# A nanobody interface with a Streptomyces SseB domain protein

The target is an SseB protein N-terminal domain-containing protein from Streptomyces.

Target sequence: MPVVDEVAAGRRGFARLLGEFRRAAVLVPFDAQGSLWTADFNGVRWICAFSDEEALSRFAHAQQDAGREWEYRTVLGARLLDVMVPMLPGPAGVALDAGSDEGMLFPPVEGVVPEAAVVDLGGTR

Starting nanobody sequence: QLQLVESGGGLVQAGGSMRLSCAASRNIVTYVMGWHRQAPGKQRELVAKILYIGTEYADSVKGRFTISRDNTKNTVYLQMNSLKVEDTAVYYCAAEPLGPETTYWGQGTQVTVSS

Predicted starting complex, target first:
Amino acid sequence: MPVVDEVAAGRRGFARLLGEFRRAAVLVPFDAQGSLWTADFNGVRWICAFSDEEALSRFAHAQQDAGREWEYRTVLGARLLDVMVPMLPGPAGVALDAGSDEGMLFPPVEGVVPEAAVVDLGGTR
Amino acid sequence: QLQLVESGGGLVQAGGSMRLSCAASRNIVTYVMGWHRQAPGKQRELVAKILYIGTEYADSVKGRFTISRDNTKNTVYLQMNSLKVEDTAVYYCAAEPLGPETTYWGQGTQVTVSS
Repeated sequence: MPVVDEVAAGRRGFARLLGEFRRAAVLVPFDAQGSLWTADFNGVRWICAFSDEEALSRFAHAQQDAGREWEYRTVLGARLLDVMVPMLPGPAGVALDAGSDEGMLFPPVEGVVPEAAVVDLGGTR
Repeated sequence: QLQLVESGGGLVQAGGSMRLSCAASRNIVTYVMGWHRQAPGKQRELVAKILYIGTEYADSVKGRFTISRDNTKNTVYLQMNSLKVEDTAVYYCAAEPLGPETTYWGQGTQVTVSS
């Protein structure tokens, strides 16, 4: 099931937001080594994507790197999920607008990423 | 900007259970939420973290403690079972946004386990 709240209204809302995300152009930052900027947790890489320059600027500011220019590219959400996620070594998902009230996760689960990139994120163990 | 308020602490007998709650002032979907604890004379240590449904636990609490979250209520929980005297500590809720190194902390709630 989707990342967002599994309450029925949440489920319907996630599918709509996923479709909107896939059709949207988002900003994707790259690290100093020219690789995708990811935040890692428990073996999953989260590609950080931003809906606009304001969201990206807030993220960059929070990295305490105010004097450094961030390199970023505009990428279609569908390309992130269908092409870029599977290219990363190991499990990966997308975090949209991390740290904001509108933040969302697009995890590597069925229906979100291609079958080959799906992983089991389950369990409290 | 993000405020965290813990509740649920108190006095409990060894072998007992207790549930801590942490209410966040904003959406926590993209935050790694966690619990840390600090016993007298010791350094603050990680207890548990959660992002989406992925969790991590300190070895000392595996099998006894469960972290969970309810994003619709912007709340994180720590269910503590089979409590031991050595679990006595101040427990702090923590929020780490994905990417930034900044950690937001709650004020802490005291958990005291008596023998």

Every structure and every verdict on binding here comes from computation, not from experiment.

## CDR2 and its neighboring loops

The first variant is L51Y+G54Q, both in CDR2. Binder L51 rests against target F41, W46 and L105, while binder G54 only grazes target F41 and N42. Predicted affinity is much lower, so the starting design remains the incumbent, the best design so far. Y51 keeps the same three partners, and Q54 meets target F41 and hydrogen-bonds to the N42 backbone. Tyrosine may be too bulky or polar for this hydrophobic patch, but either swap could be responsible.

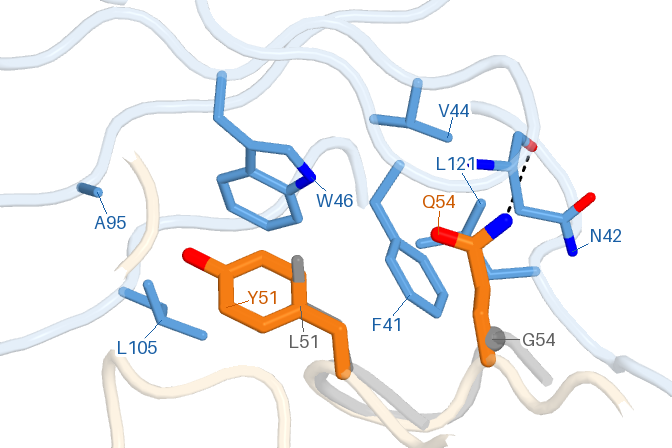
L51Y+G54Q beside target F41, N42, W46 and L105, with old side chains in gray, new ones in orange and target residues in blue. Dashes in these pictures mark polar contacts in a single prediction; the discussion ignores those that don't recur across predictions.

Y31F+Y52F removes two hydroxyl groups. Binder Y31, in CDR1, lies against target G99 and hydrogen-bonds to its backbone, and binder Y52, in CDR2, touches target P107 and L121. The pair has much lower predicted affinity. The nanobody cannot be placed reliably, so its new contacts are unknown. Since both rings survive, at least one hydroxyl probably matters.

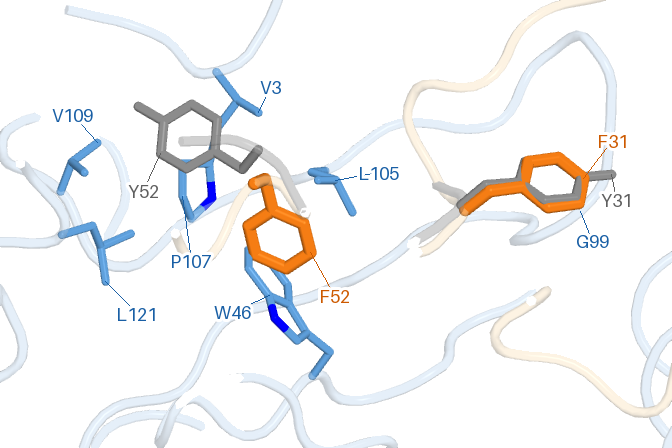
Y31F+Y52F overlaid on the incumbent's pose, near target G99, P107 and L121.

In E56D+E101Y, binder E56 of CDR2 starts out against target F41, while binder E101 of CDR3 merely brushes target A62, Q63 and Q64. Predicted affinity is higher, and this variant becomes the incumbent. D56 has no stable partner, but Y101 lies along target R58, F59 and A62. An aromatic ring covering this helical surface is a plausible source of the gain, although the two swaps are not tested separately.

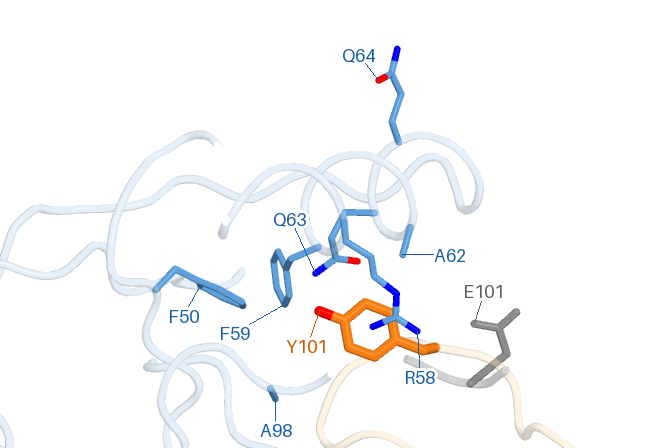
E101Y beside target R58, F59, A62 and Q63.

D56L puts a hydrophobic side chain where the binder's aspartate makes no lasting contact. The result is a much lower predicted affinity. L56 reaches target N42, but the backbone of binder T55 loses its hydrogen bond to that residue, and binder Y101 parts from target R58. Leucine may disturb a useful polar arrangement, so even a position without target contacts is not necessarily free to change.

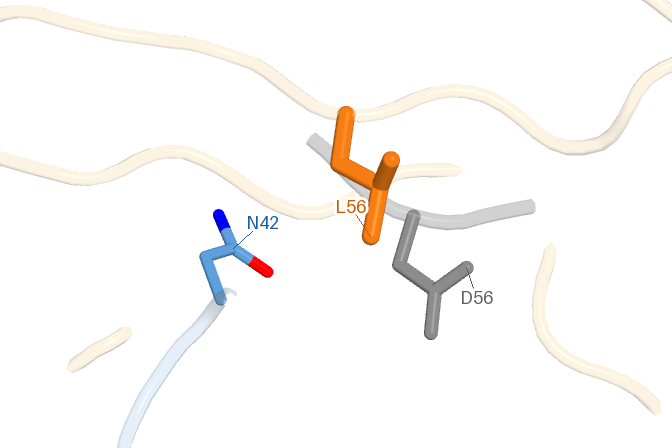
D56L next to target N42.

## CDR1 and the target surface from A98 to P107

T30Y enlarges a closely surrounded CDR1 residue. Binder T30 nestles among target A98, G103, M104 and L105 and hydrogen-bonds to the backbone of target G99. Predicted affinity falls far below the incumbent's. No dependable binding geometry emerges, and the likely explanation is that a site fitted to threonine has no room for a phenol ring.

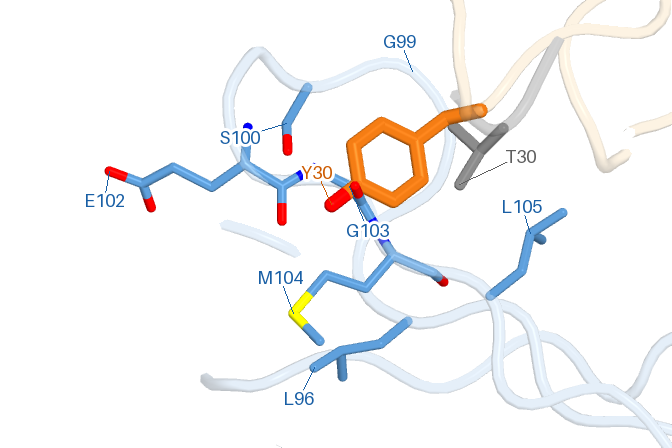
T30Y superimposed on the incumbent's pose, among target G99, G103, M104 and L105.

R26N+V29E alters two more CDR1 residues. Binder R26 forms a salt bridge with target D101, and binder V29 sits against target G103 and M104. Together the swaps make predicted affinity much lower, and the modelled pose is uncertain. Removing a positive charge near an aspartate and placing a carboxylate on a nonpolar surface could each be costly.

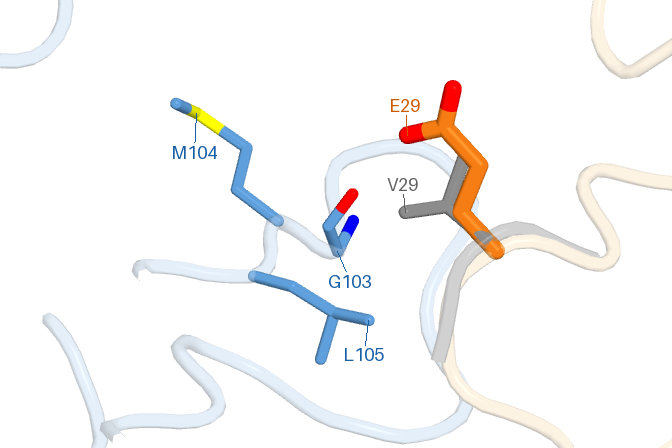
V29E laid onto the incumbent's pose, beside target G103, M104 and L105.

Y52F+Y101T changes one tyrosine in CDR2 and another in CDR3. Binder Y52 contacts target P107 and L121, and binder Y101 covers target R58, F59 and A62. This variant is lower in predicted affinity. F52 retains both partners, whereas T101 holds none and binder P100 loses target A62. The reduced coverage of the helix suggests a cause, though the missing hydroxyl at position 52 may contribute.

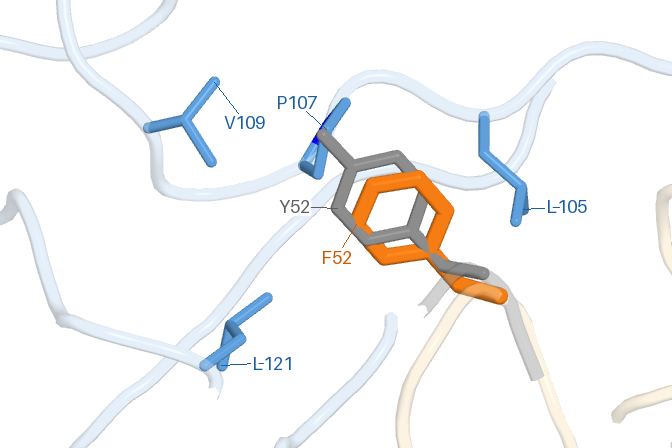
Y52F with target L105, P107, V109 and L121.

The next variant is N27S+T30I. Binder N27 touches target D101 and hydrogen-bonds to its backbone, while binder T30 bonds to the target G99 backbone from its niche beside M104 and L105. Predicted affinity is far lower, with no trustworthy pose to inspect. Isoleucine keeps threonine's branching but lacks its hydroxyl, and serine is shorter than asparagine, so either hydrogen bond may be lost.

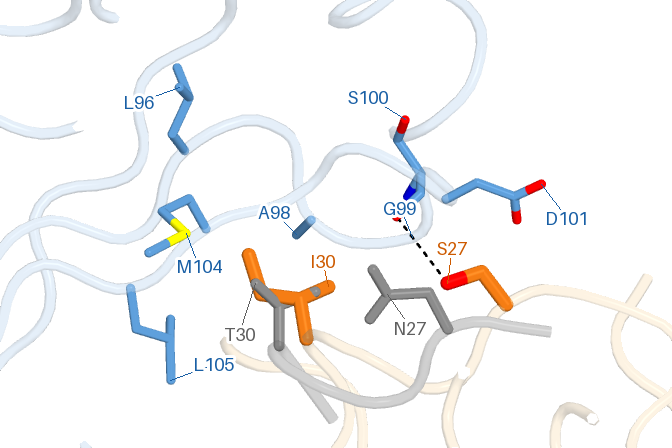
N27S+T30I near target A98, G99, D101 and M104.

N27E changes only the binder asparagine that bonds to the backbone of target D101. That single swap leaves predicted affinity much lower. The complex is too uncertain for contacts to be assigned. Glutamate cannot donate a hydrogen bond as the amide can, and it brings negative charge toward an acidic loop, both reasonable grounds for the loss.

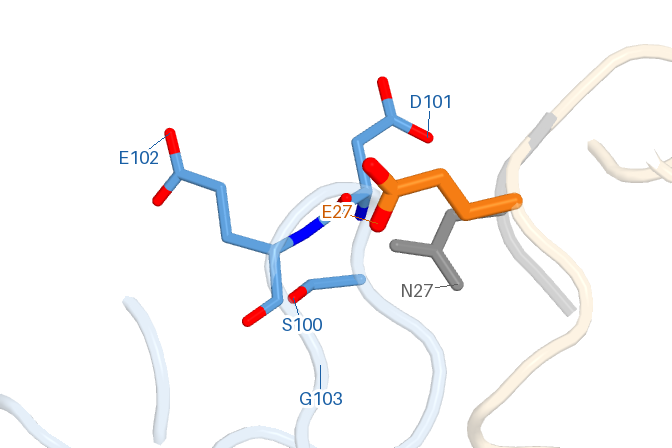
N27E overlaid on the incumbent's pose, by target S100, D101, E102 and G103.

## The hydrophobic patch at target F41 and W46 and its borders

V32Y+L98A enlarges one side chain and trims another. Binder V32, in CDR1, touches target F41, and binder L98, in CDR3, leans on target A39 and W46. Predicted affinity comes out much lower. The nanobody adopts a different pose, with Y32 against target F41, N42, W46 and L105, and the new alanine against target A98 and G103. The tyrosine's wider reach probably reflects a rearranged interface rather than a closer fit.

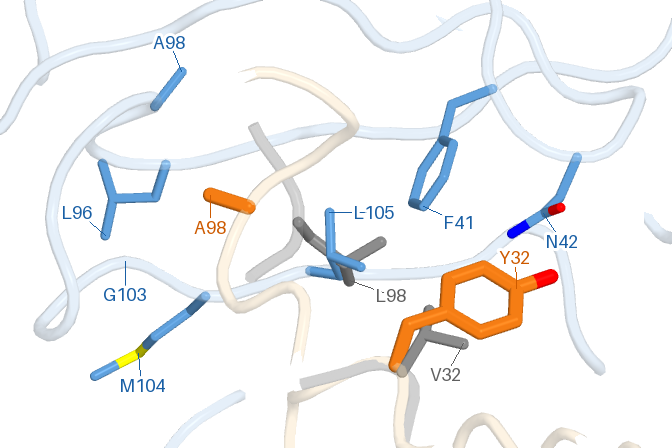
V32Y+L98A with the old binder laid onto the new pose, near target F41, N42, A98, G103 and L105.

Y31L+Y104F replaces binder Y31, which touches and hydrogen-bonds to target G99, and binder Y104 of CDR3, which only skims target R58. A large drop in predicted affinity follows. Neither new residue keeps a steady contact, the pose shifts, and binder Y101 loses target R58. Both variants that replace Y31 fare poorly, which hints that its hydrogen bond matters, but each carries a second swap.

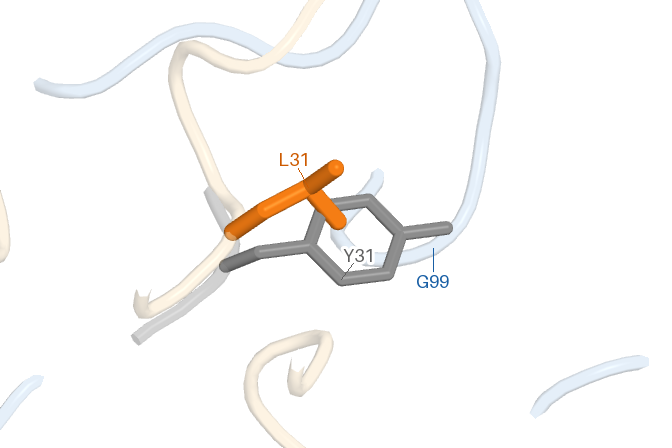
Y31L beside target G99.

L51W+Y52A redistributes bulk within CDR2. Binder L51 fits against target F41, W46 and L105, and its neighbor Y52 against target P107 and L121. Here predicted affinity is much lower than the incumbent's, and the binder finds no convincing placement. Tryptophan may crowd the leucine site, as tyrosine may have done, while alanine would leave the adjoining hydrophobic surface uncovered.

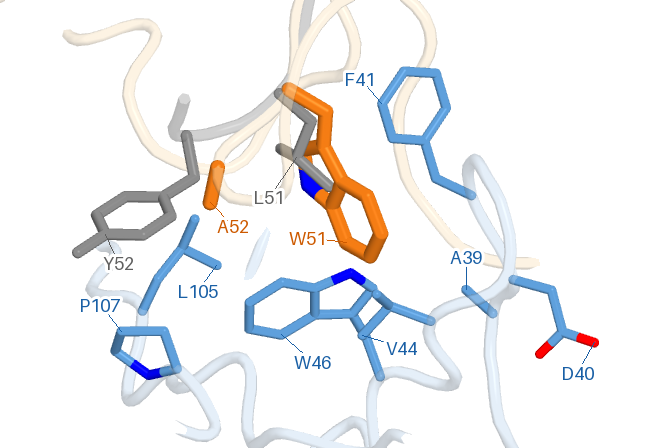
L51W+Y52A superimposed on the incumbent's pose, with target F41, W46, L105 and P107.

## Small binder residues facing target N42, G99 and W37

G54S adds a small polar side chain to CDR2, where the binder's glycine scarcely reaches target F41 and N42. With it, predicted affinity is higher, and G54S joins E56D+E101Y in the incumbent. S54 rests on target F41 and hydrogen-bonds to N42. Serine seems to fill a small gap while offering the asparagine a polar partner.

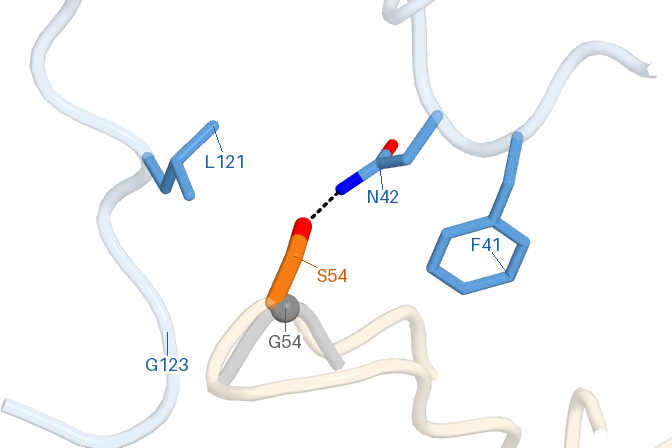
G54S beside target F41 and N42.

T30S removes one methyl group from the binder threonine that contacts target A98, G99, G103, M104 and L105. Predicted affinity is much lower. S30 still touches target A98 and G103 but loses M104, L105 and the hydrogen bond to G99. Farther away, binder P100 gains target Q63 and binder Y101 loses target R58. The methyl probably both fills hydrophobic space and orients the hydroxyl, which would explain why neither smaller nor larger replacements serve as well.

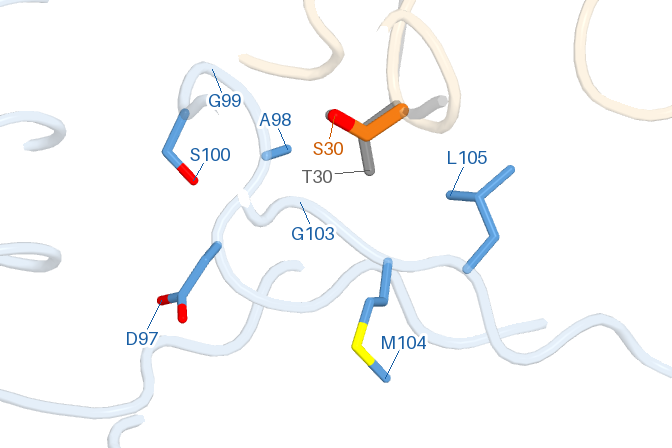
T30S among target A98, G99, G103, M104 and L105.

G99L gives a side chain to a binder glycine in CDR3 that has only glancing contact with target W37, A39 and C48. The variant shows far lower predicted affinity. L99 reaches target F59, but binder P100 loses target W37 and F59, and binder Y101 also loses F59. Leucine appears to win its contact by displacing its own neighbors.

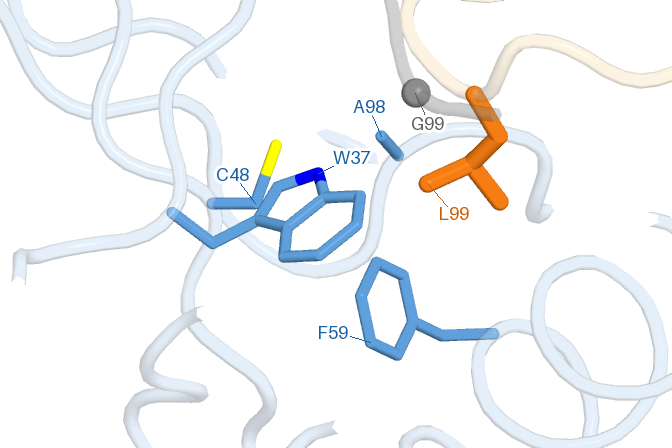
G99L near target W37, C48 and F59.

S54Y places a large ring where the binder's serine touches target F41 and hydrogen-bonds to N42. Predicted affinity is lower. Y54 spreads over target F41, V44, W46 and L121 without that hydrogen bond. Binder Y52 loses target L121, binder Y101 loses target R58, and binder P100 gains target Q63. The added packing apparently does not repay the lost polar contact and the competition with Y52.

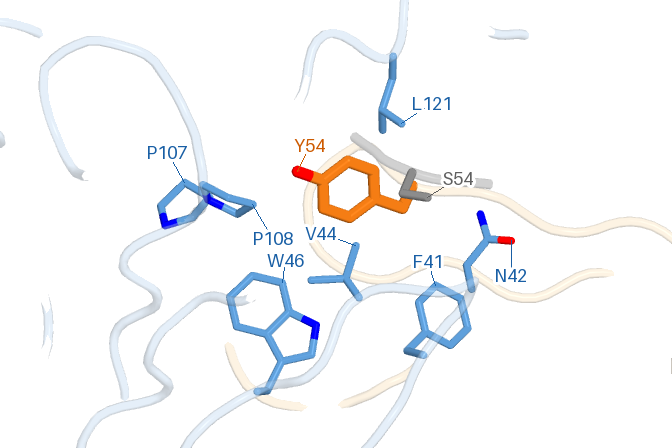
S54Y with target F41, N42, V44, W46 and L121.

## The edges near target R125 and Q63

S54D+P100G changes binder S54, the partner of target F41 and N42, and binder P100, which lies against target W37, F59 and A62. The combination gives higher predicted affinity, and both swaps pass into the incumbent. D54 packs against target F41 and N42, keeps the hydrogen bond to N42 and adds a salt bridge to R125.

In CDR3, G100 makes little contact, and binder Y101 leaves target R58, F59 and A62. In exchange, binder L98 reaches target A95 and the backbone of binder G99 bonds to target W37. In CDR1, the N27 backbone gains a bond to target D101. The new charge pair and a more flexible CDR3 may both help, but their contributions cannot be separated.

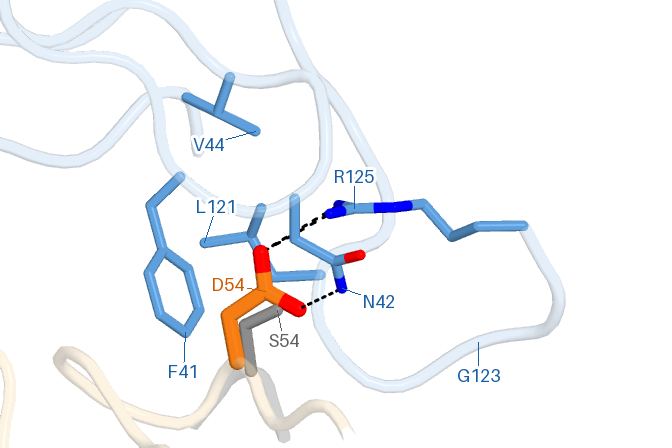
S54D beside target F41, N42 and R125.

Y101T is now tried alone, in a loop where binder Y101 touches target W37 and bonds through its backbone to target Q63. Predicted affinity is essentially unchanged. T101 keeps that bond and adds one to the Q63 backbone, while the recently gained contacts of binder N27, L98 and G99 disappear. Gains and losses may cancel, and the ring seems dispensable in this version of CDR3. The incumbent keeps Y101.

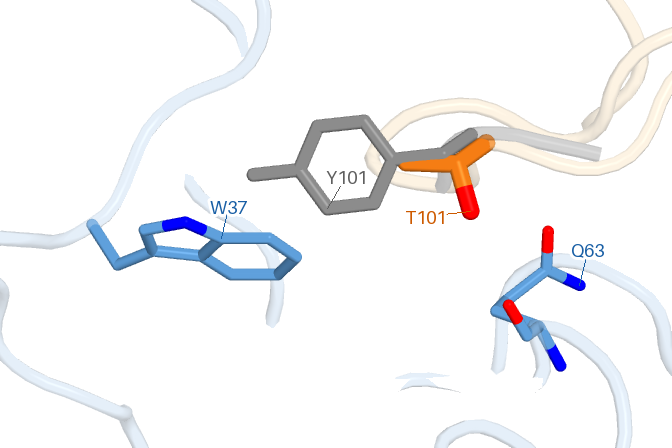
Y101T with target W37 and Q63.

R26Y+D54K changes two charged residues. Binder R26 pairs with target D101, and binder D54 pairs with target R125 while contacting F41 and N42. Relative to the incumbent, predicted affinity is lower. Y26 lies against target S100 and D101, and K54 against target F41, N42 and V44, but neither forms a salt bridge. Binder N27 and Y52 gain contacts with target G103 and W46, respectively, while binder L98 loses target A95 and binder G99 loses its bond to target W37. The missing charge pairs are the likeliest cause, though neither is isolated.

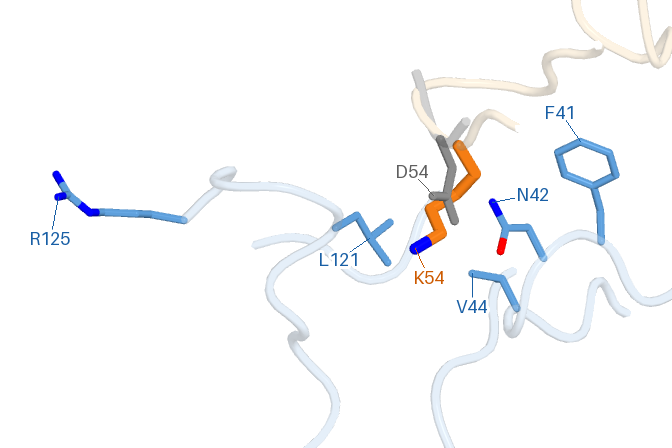
D54K near target F41, N42, V44 and R125.

## The interface as a whole

The best design in the series carries G54D+E56D+P100G+E101Y relative to the start. Its predicted affinity is much higher than the starting design's, and its interface is modelled with confidence.

Final nanobody sequence: QLQLVESGGGLVQAGGSMRLSCAASRNIVTYVMGWHRQAPGKQRELVAKILYIDTDYADSVKGRFTISRDNTKNTVYLQMNSLKVEDTAVYYCAAEPLGGYTTYWGQGTQVTVSS

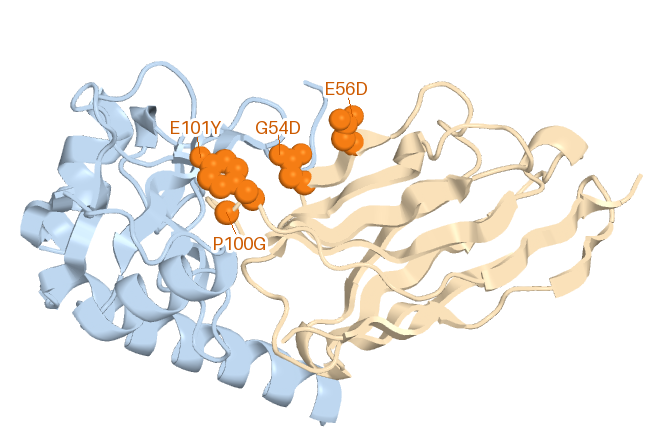
The whole final complex, with the target in pale blue, the binder in pale orange and side chains that differ from the start as orange spheres.

The predictions favor a CDR1 closely matched to the target stretch from A98 to L105. Binder R26 supplies a positive charge for target D101, binder N27 and Y31 supply hydrogen bonds to the target backbone, and binder V29 adds a small hydrophobic contact. Single swaps give the clearest support to asparagine at 27 and threonine at 30, where even serine is costly.

Against target F41, W46 and L105, the predictions favor modest aliphatic side chains at binder V32, L51 and L98, with binder Y52 covering target P107 and L121 nearby, although this evidence comes from paired swaps. Binder position 54 does best with a short polar residue that bonds to target N42, and aspartate can also pair with target R125. In CDR3, the favored design has glycine at 99 and 100 and backbone hydrogen bonds to target W37 and Q63, and in that setting position 101 accepts tyrosine or threonine.

The predictions argue against large rings at binder positions 30 and 54, and probably at 32 and 51, as well as leucine at 56 or 99, added negative charge in CDR1, and giving up the two salt bridges. On this target, a side chain that touches more residues often lowers predicted affinity when its neighbors lose their hold.